# Nanobody swaps against a mite 6-pyruvoyl tetrahydrobiopterin synthase

The target was 6-pyruvoyl tetrahydrobiopterin synthase from Acari.

Target sequence: MGTSTSSPLVYLTRIESFSACHRLHSIRLSEEENRELFGKCNNLNGHGHNYKVEVTVKGVVDRLTGMVMNLTDLKFIINDVLKQLDHKNIDKDVPYFAEKQLVSSAENIAVFIFEKMSEKLSHCVSLHSIKLYETDKNVVEYRGKFQ

Starting nanobody, numbered sequentially along the chain: QVQLVESGGGLVQAGGSLRLSCAVSGRTGDVQKSGWFRQAPGKEREFVATITRAFDDTLYADSVKGRFTISRDTAKNMVFLQMNSLKIEDTALYYCAVAEITGGRPRSSPDQYAYWGQGTQVTVSS

Modelled complex:
């Protein structure tokens, strides 16, 4: 809730990083289907990425502070979420993935980050998007919407 | 606009079971979470269970954990609450609710939820 009538609606992005390893594997597919679908990413010993995450929130500019929200607070919230993944094997060490037998694709990781961020952000801002870079060239964006 | 219709309430003996259903319709593209809340006469609405849409991540109130199970049918836009081992203190009006894409409130807070059903009565007798 900003000023009553005419405060700008602004999108604010913070970028953070984490490192994790994983294996692309679905228990719902045969071993041959997994090898064909995921190729090298199905290697039993897994592989790792240095992920970059762009978290975008939106809100009105507070007349008193001139901010949508404090960037130091946003940093703390993002890092609190990313600690669940950082330096972890996503498939084995992250209960959300391990217990649900979720494929640890960039798409599913972006959805996980979105959900955890939405639980922690102030009600004064809305979570707009998560953009997850698995590599410099492999990017996934999730905006919290379903078909 | 999202609309919710609960069904499945009724009278049941202590120790018995009941399954509540909630049909969710309308513009559901922004719905992120579904939940069940309950309200006994003269008391505040209390959290029962919630489930996320993406991966069915569940959270339960301590008072129902192990006895109640929340679930979804994605094909039918339905939310369910299976209630087993019912106790007299479970007697309440049960509400289905959904939350949209918003910032920061706990999944257990009624304030997280934008749309609510009319409620279905559950009465547990000894």

Every structure and binding outcome described here was predicted by computation rather than measured.

## Round 1: D57Q

With D57Q, the binder's predicted affinity fell sharply. Asp57, in the binder's CDR2, had rested against the target's helical residues Tyr96 and Lys100 and formed a salt bridge with the lysine. The variant could not be placed reliably on the target. Glutamine is polar but uncharged, so the missing charge pair was a likely cause.

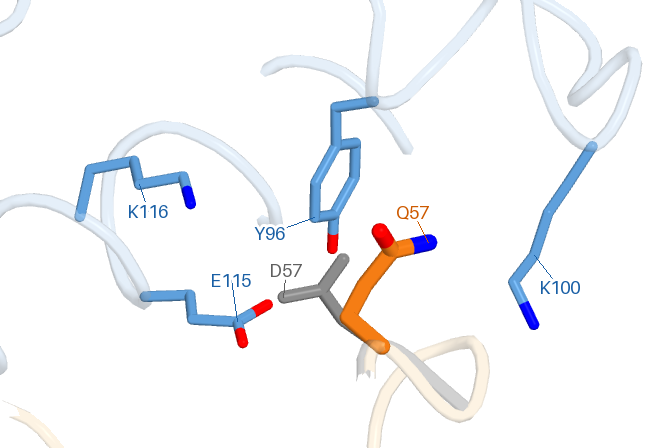
D57Q beside the target's Tyr96 and Lys100, with the old side chain gray, the new one orange and target residues blue. Dashes in these pictures mark polar contacts in a single prediction; the discussion ignores those that don't recur across predictions.

## Round 2: R53Y + D56I + I101L

Set against the incumbent, still the starting design, R53Y + D56I + I101L was far inferior in predicted binding. In the binder's CDR2, Arg53 had leaned on the target's Phe146 and Asp56 had grazed its Lys100. In CDR3, Ile101 had lain against the target's Phe114 and Gly144. No dependable binding position emerged, and the loss could not be assigned to any one swap.

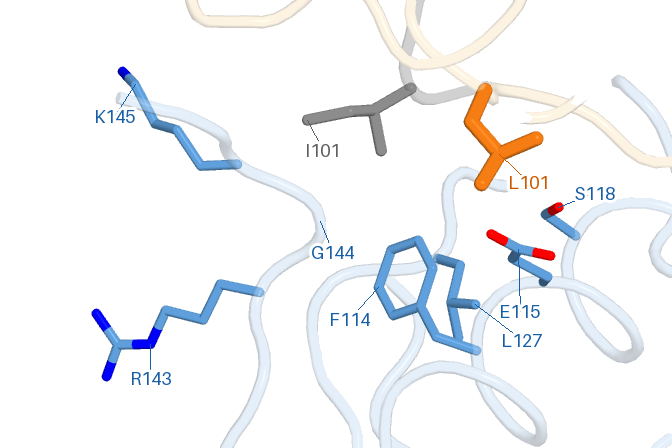
I101L near the target's Phe114 and Gly144, with the variant laid onto the earlier design's pose.

## Round 3: G29D + D57I + T102S

Modeling suggested that the binder lost affinity with G29D + D57I + T102S. Its CDR1 Gly29 had hydrogen-bonded to the target's Phe146, backbone to backbone, and its Thr102 had only brushed the target's Ser118. The variant's placement was uncertain. Isoleucine could not replace Asp57's salt bridge, and aspartate may have restricted the backbone at position 29, but neither effect was isolated.

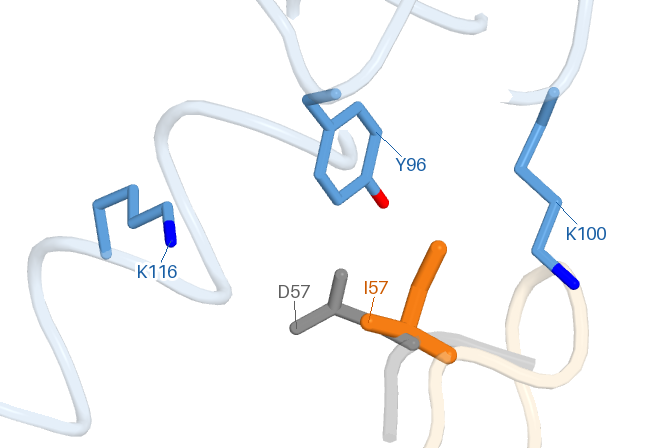
D57I beside the target's Tyr96, Lys100 and Lys116.

## Round 4: V31L + D57W + I101Q

Carrying V31L + D57W + I101Q, the binder was predicted to bind more weakly. Its CDR1 Val31 had made only slight contact with the target's Phe146. Tryptophan put a bulky neutral ring in place of the acid at 57, while glutamine made position 101 polar beside the target's Phe114. Either could have hurt, but no trustworthy complex was available to tell. The starting design remained the incumbent.

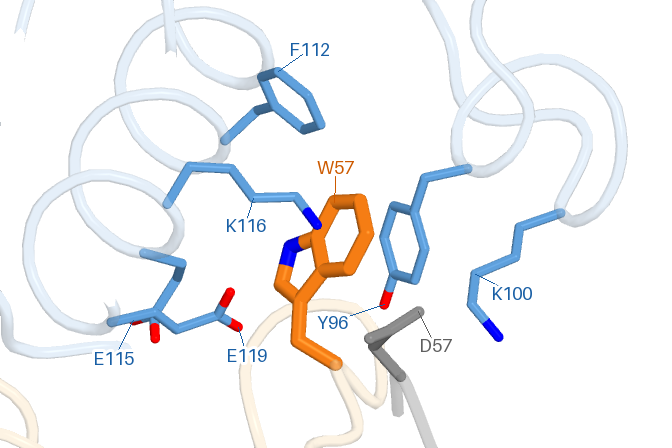
D57W with the target's Tyr96, Lys100, Glu115 and Lys116.

## Round 5: Q32L + K33Y + D56G

The Q32L + K33Y + D56G variant surpassed the incumbent in predicted binding and replaced it. In the binder's CDR1, Leu32 stayed against the target's Gly144 but gave up the hydrogen bond that Gln32 had made to that residue's backbone. Tyr33 had no consistent target contact, where Lys33 had grazed Ser118. Gly56 brushed the target's Lys100 much as Asp56 had. These contacts did not explain the gain, and all three swaps were carried forward together.

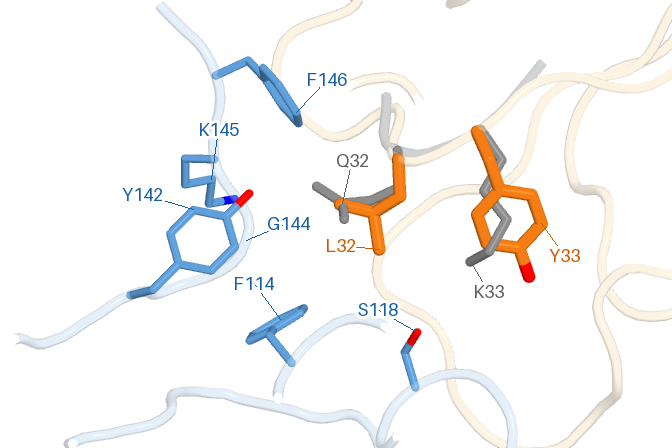
Q32L and K33Y near the target's Phe114, Ser118 and Gly144.

## Round 6: L32R + S34M + T52S

Modeling indicated a large loss of affinity upon L32R + S34M + T52S. The binder's Leu32 had sat against the target's Gly144 and its CDR2 Thr52 against Glu115, while Ser34 had made no lasting contact. The variant found no reliable position. A long cation at 32 may have fitted poorly, or serine may have missed threonine's methyl group.

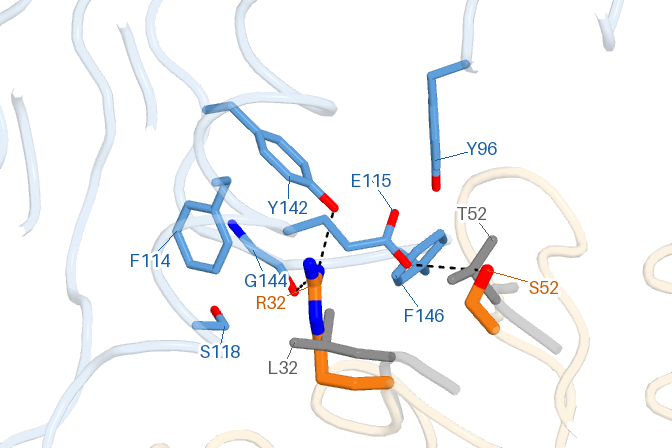
L32R and T52S near the target's Glu115 and Gly144.

## Round 7: G103E

Once the binder carried G103E, its expected affinity dropped steeply. Gly103, in CDR3, had skimmed the target's Ser118, Leu121, Ser122, His123 and Val125, where a helix gives way to a loop. With glutamate, the complex could not be modeled with confidence. This lone swap suggested that the site had little room for a charged side chain, or that the binder's loop needed glycine's backbone freedom.

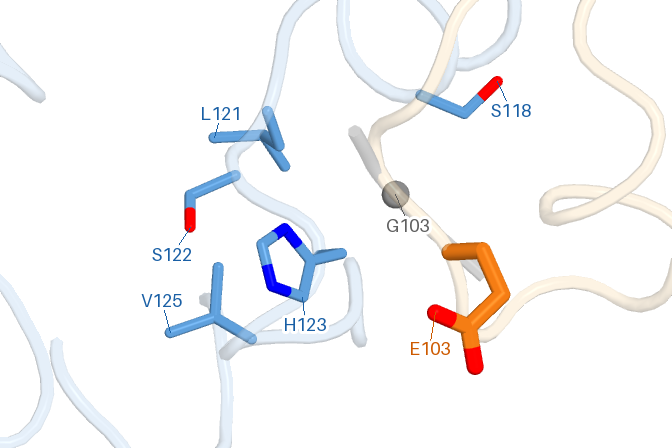
G103E among the target's Ser118, Leu121, Ser122, His123 and Val125.

## Round 8: G103L + G104I + R105T

Compared with the incumbent, G103L + G104I + R105T was predicted to bind far less well. The binder's Gly104 had hydrogen-bonded through its backbone to the backbones of the target's Ser118 and Leu121, and Arg105 had rested on the target's His123. No credible arrangement was found for the variant. Replacing the glycines with branched side chains plausibly prevented the close approach those bonds required.

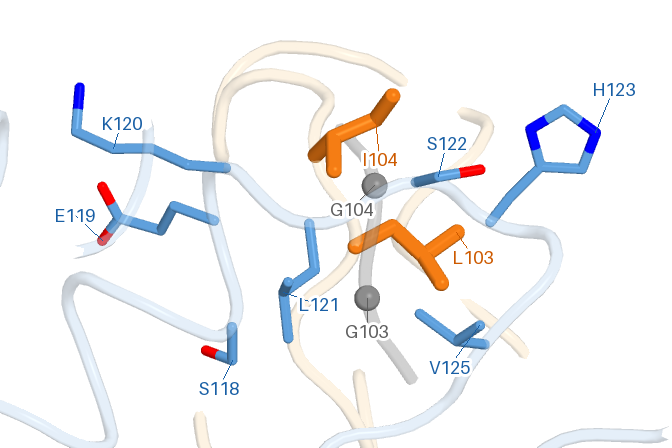
G103L and G104I by the target's Ser118, Leu121 and His123, with the variant laid onto the earlier design's pose.

## Round 9: L32M + F55H + R107P

The modeling pointed to a major loss of affinity with L32M + F55H + R107P. The binder's CDR2 Phe55 had nestled among the target's Tyr96, Lys100, Leu102, Asn108 and Val111, and its CDR3 Arg107 had formed a salt bridge with Glu119. The variant's position was unresolved. Histidine is more polar than phenylalanine, and proline cannot pair with an acid, so either may have mattered, as may the milder change beside the target's Gly144.

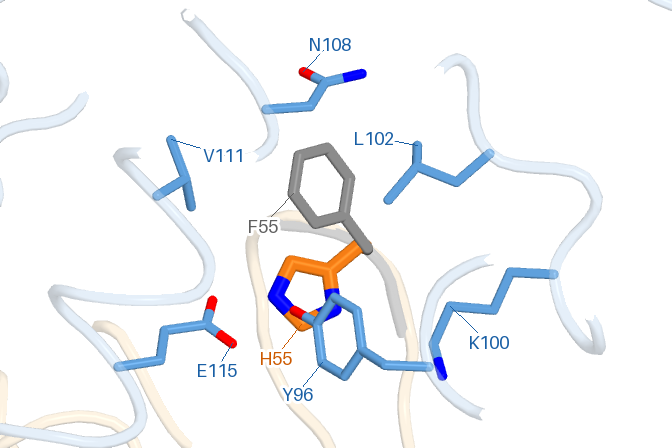
F55H among the target's Tyr96, Lys100, Leu102, Asn108 and Val111, with the variant laid onto the earlier design's pose.

## Round 10: L32K + T52R + R105Y

With L32K + T52R + R105Y in place, predicted affinity fell a long way. The swaps altered the binder's contacts with the target's Gly144, Glu115 and His123, respectively. Arginine at 52 might in principle have paired with Glu115, but it is much larger than threonine, and no convincing complex formed. The round 5 design stayed on as incumbent.

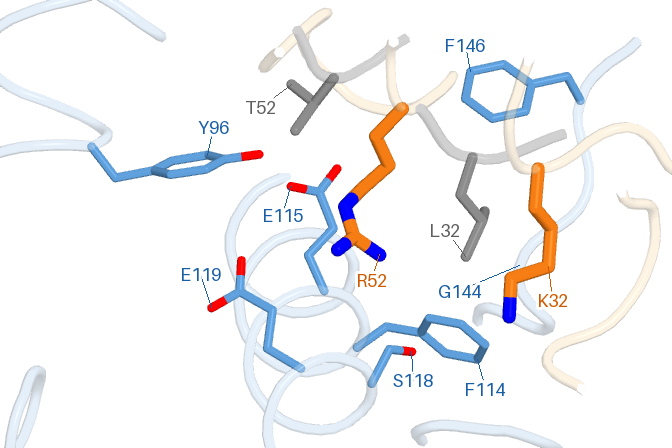
L32K and T52R near the target's Glu115, Glu119 and Gly144.

## Round 11: V31I + S34T + R105G

Against the incumbent, V31I + S34T + R105G proved far superior in predicted binding, and all three swaps were kept. The binder's Ile31 still only grazed the target's Phe146, and Thr34, like Ser34, had no steady partner. The visible change was in CDR3. Where Arg105 had leaned on the target's His123, Gly105 made backbone hydrogen bonds to the backbones of Ser118 and Leu121, while the binder's Gly104 released Leu121. The extra glycine may have let the loop settle better against the helix end, though this round did not separate the swaps.

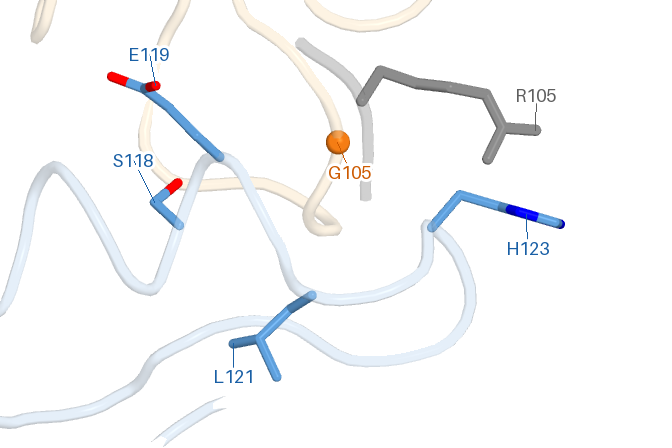
R105G beside the target's Ser118, Leu121 and His123.

## Round 12: G105Y

Modeling suggested that G105Y cost the binder much of its affinity. Tyr105 lay against the target's His123, and the backbone bonds from position 105 to Ser118 and Leu121 disappeared. The binder's Asp30 and Leu32 gained packing with the target's Lys145 and Phe114, respectively, without making up the loss. Backbone pairing appeared to be worth more here than an aromatic contact, and Gly105 stayed.

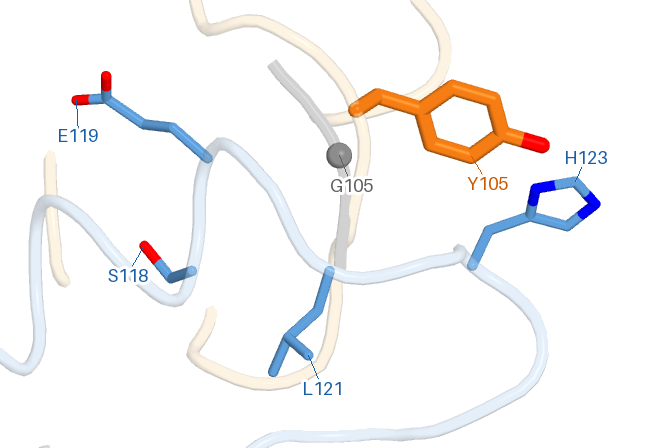
G105Y beside the target's Ser118, Leu121 and His123.

## Round 13: I101P

When the binder carried I101P, its predicted affinity rose, and the variant became the incumbent. Ile101 had by then been lying against the target's Gly144 and Lys145. Pro101 made no consistent target contact, but the binder's Leu32 now also reached the target's Phe146. The benefit therefore seemed indirect: proline restricts the backbone and may have steadied CDR3 just ahead of its glycines, or left room for CDR1 to shift.

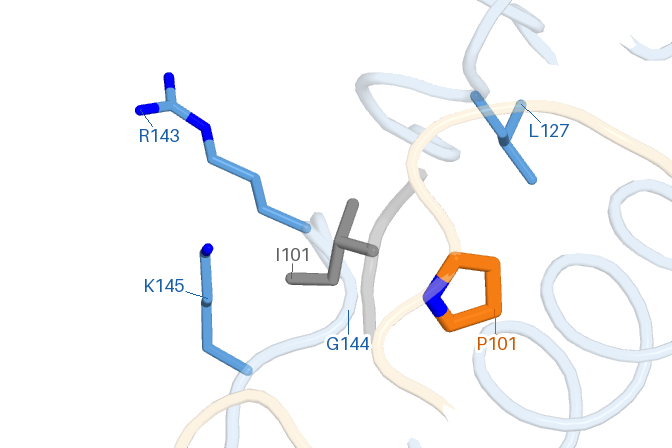
I101P near the target's Gly144 and Lys145.

## Round 14: G105R

The G105R variant fell far short of the incumbent in predicted binding. The restored arginine returned to the target's His123 at the expense of the backbone bonds to Ser118 and Leu121. The binder's Gly104 also lost the backbone bonds it had by then formed with the target's Ser122 and Val125. The binder's Leu32 left Phe146 and, along with Pro101, met the target's Phe114. This single reversal supported R105G as a contributor to the round 11 gain.

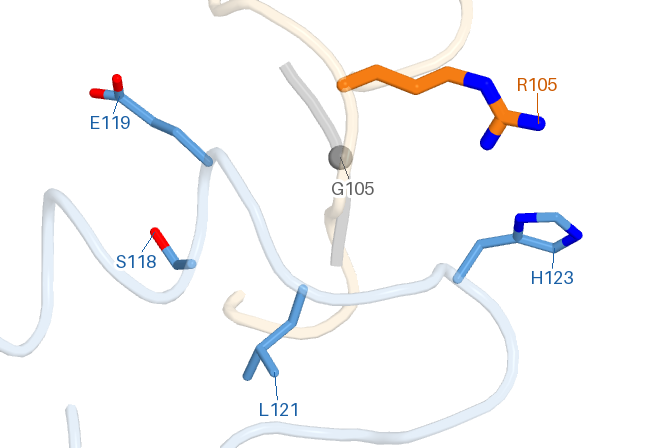
G105R beside the target's Ser118, Leu121 and His123.

## Round 15: L32Q + D57V + G104A

According to the modeling, the binder lost a great deal of affinity upon L32Q + D57V + G104A. In the incumbent, Leu32 had touched the target's Gly144 and Phe146, Asp57 had formed salt bridges with both Lys100 and Lys116, and Gly104 had bonded to the backbones of Ser122 and Val125. The variant could not be positioned reliably, and any of these three disturbances could have contributed.

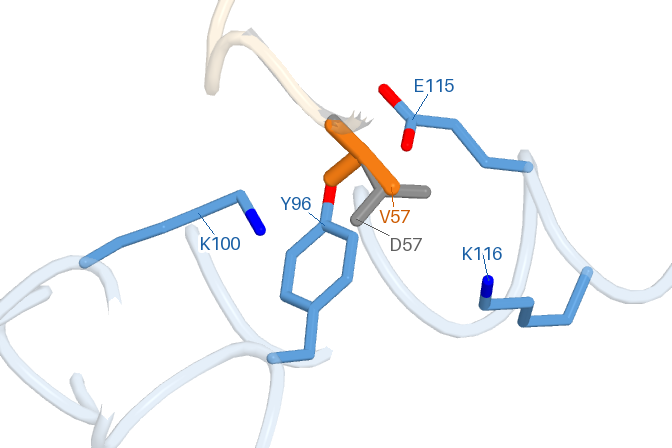
D57V near the target's Tyr96, Lys100 and Lys116, with the variant laid onto the earlier design's pose.

## Round 16: D57V

With D57V alone, predicted affinity fell heavily. Val57 kept contact with the target's Tyr96 but lost the salt bridges to Lys100 and Lys116. The binder's Phe55 slipped off Lys100, and its Leu32 off Phe146. In return, its Gly56 backbone hydrogen-bonded to Lys100, Pro101 met Phe114, and Arg107 moved clear of the like-charged Lys116, but these did not compensate. Every neutral residue tried at 57, alone or in company, had fared worse, consistent with a need for negative charge.

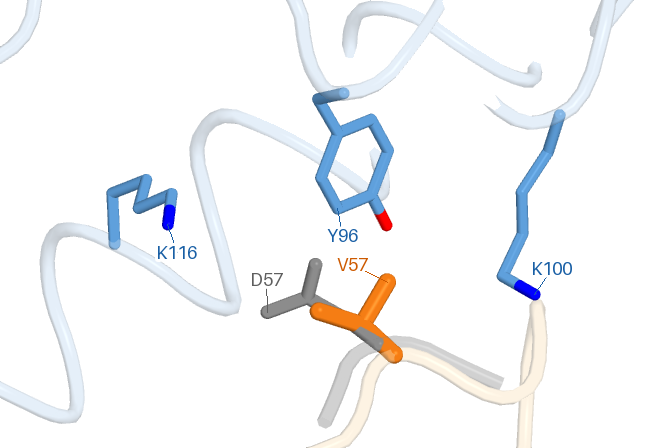
D57V beside the target's Tyr96, Lys100 and Lys116.

## Round 17: G103A + G104A + G105I

Set beside the incumbent, G103A + G104A + G105I was much weaker in predicted binding and was not kept. The binder's Gly103 had brushed the target's Ser122, His123, Val125 and Ser126, while Gly104 and Gly105 had supplied the backbone bonds along this stretch. No reliable complex remained. Added side chains probably crowded the surface or restricted the turn, though the alanines were not tested apart from the isoleucine.

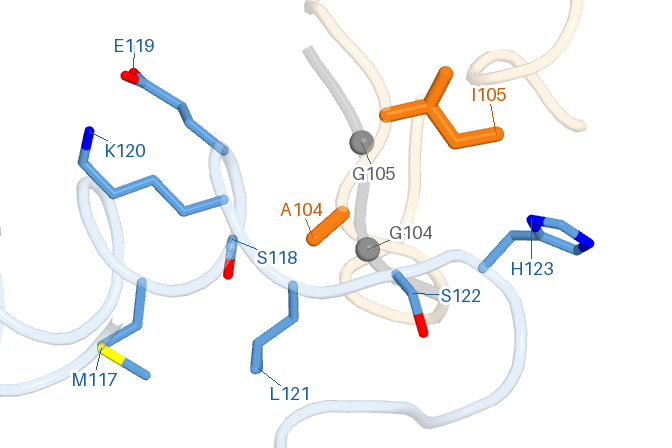
G104A and G105I along the target's Ser118, Leu121, Ser122 and His123.

## The best design and what the target favors

The best design was the round 13 variant, carrying V31I + Q32L + K33Y + S34T + D56G + I101P + R105G. It was predicted to bind far better than the start, with a confidently modeled interface.

Final sequence: QVQLVESGGGLVQAGGSLRLSCAVSGRTGDILYTGWFRQAPGKEREFVATITRAFGDTLYADSVKGRFTISRDTAKNMVFLQMNSLKIEDTALYYCAVAEPTGGGPRSSPDQYAYWGQGTQVTVSS

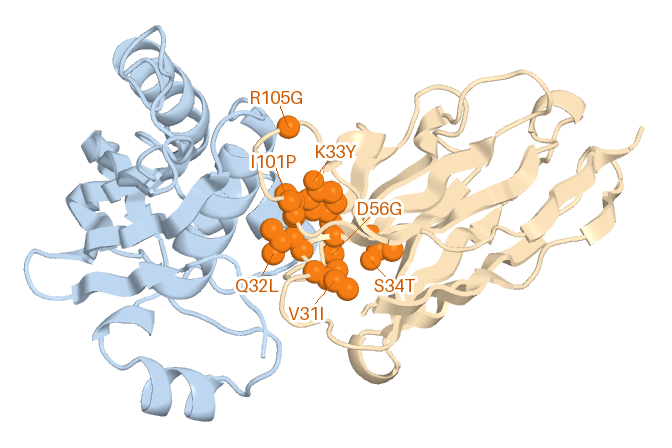
The whole final complex, with the target pale blue, the binder pale orange and side chains that differ from the start as orange spheres.

The predictions favored a binder that met the target's Ser118 to Val125 stretch with bare backbone. Glycines at binder positions 103 to 105 allowed this, with Gly104 bonding to Ser122 and Val125, and Gly105 to Ser118 and Leu121. Proline at 101 helped without a steady contact of its own.

Along the target's helices, the predictions favored an acid at binder position 57, facing Lys100 and Lys116. The best design also kept the aromatic Phe55 among Tyr96, Leu102 and Val111, the small Thr52 against Glu115, and the cationic Arg107 paired with Glu119, although none of these was tested alone.

Near the target's C-terminus, the binder's Asp30 paired with Lys145, Gly29 bonded to the backbone of Phe146, and Arg53, Ala54 and the nonpolar Leu32 lay against that phenylalanine. These too were features of the favored model rather than isolated requirements.

The predictions argued most clearly against neutralizing binder position 57, putting glutamate at 103, or trading the backbone bonds of Gly105 for a large side chain resting on the target's His123.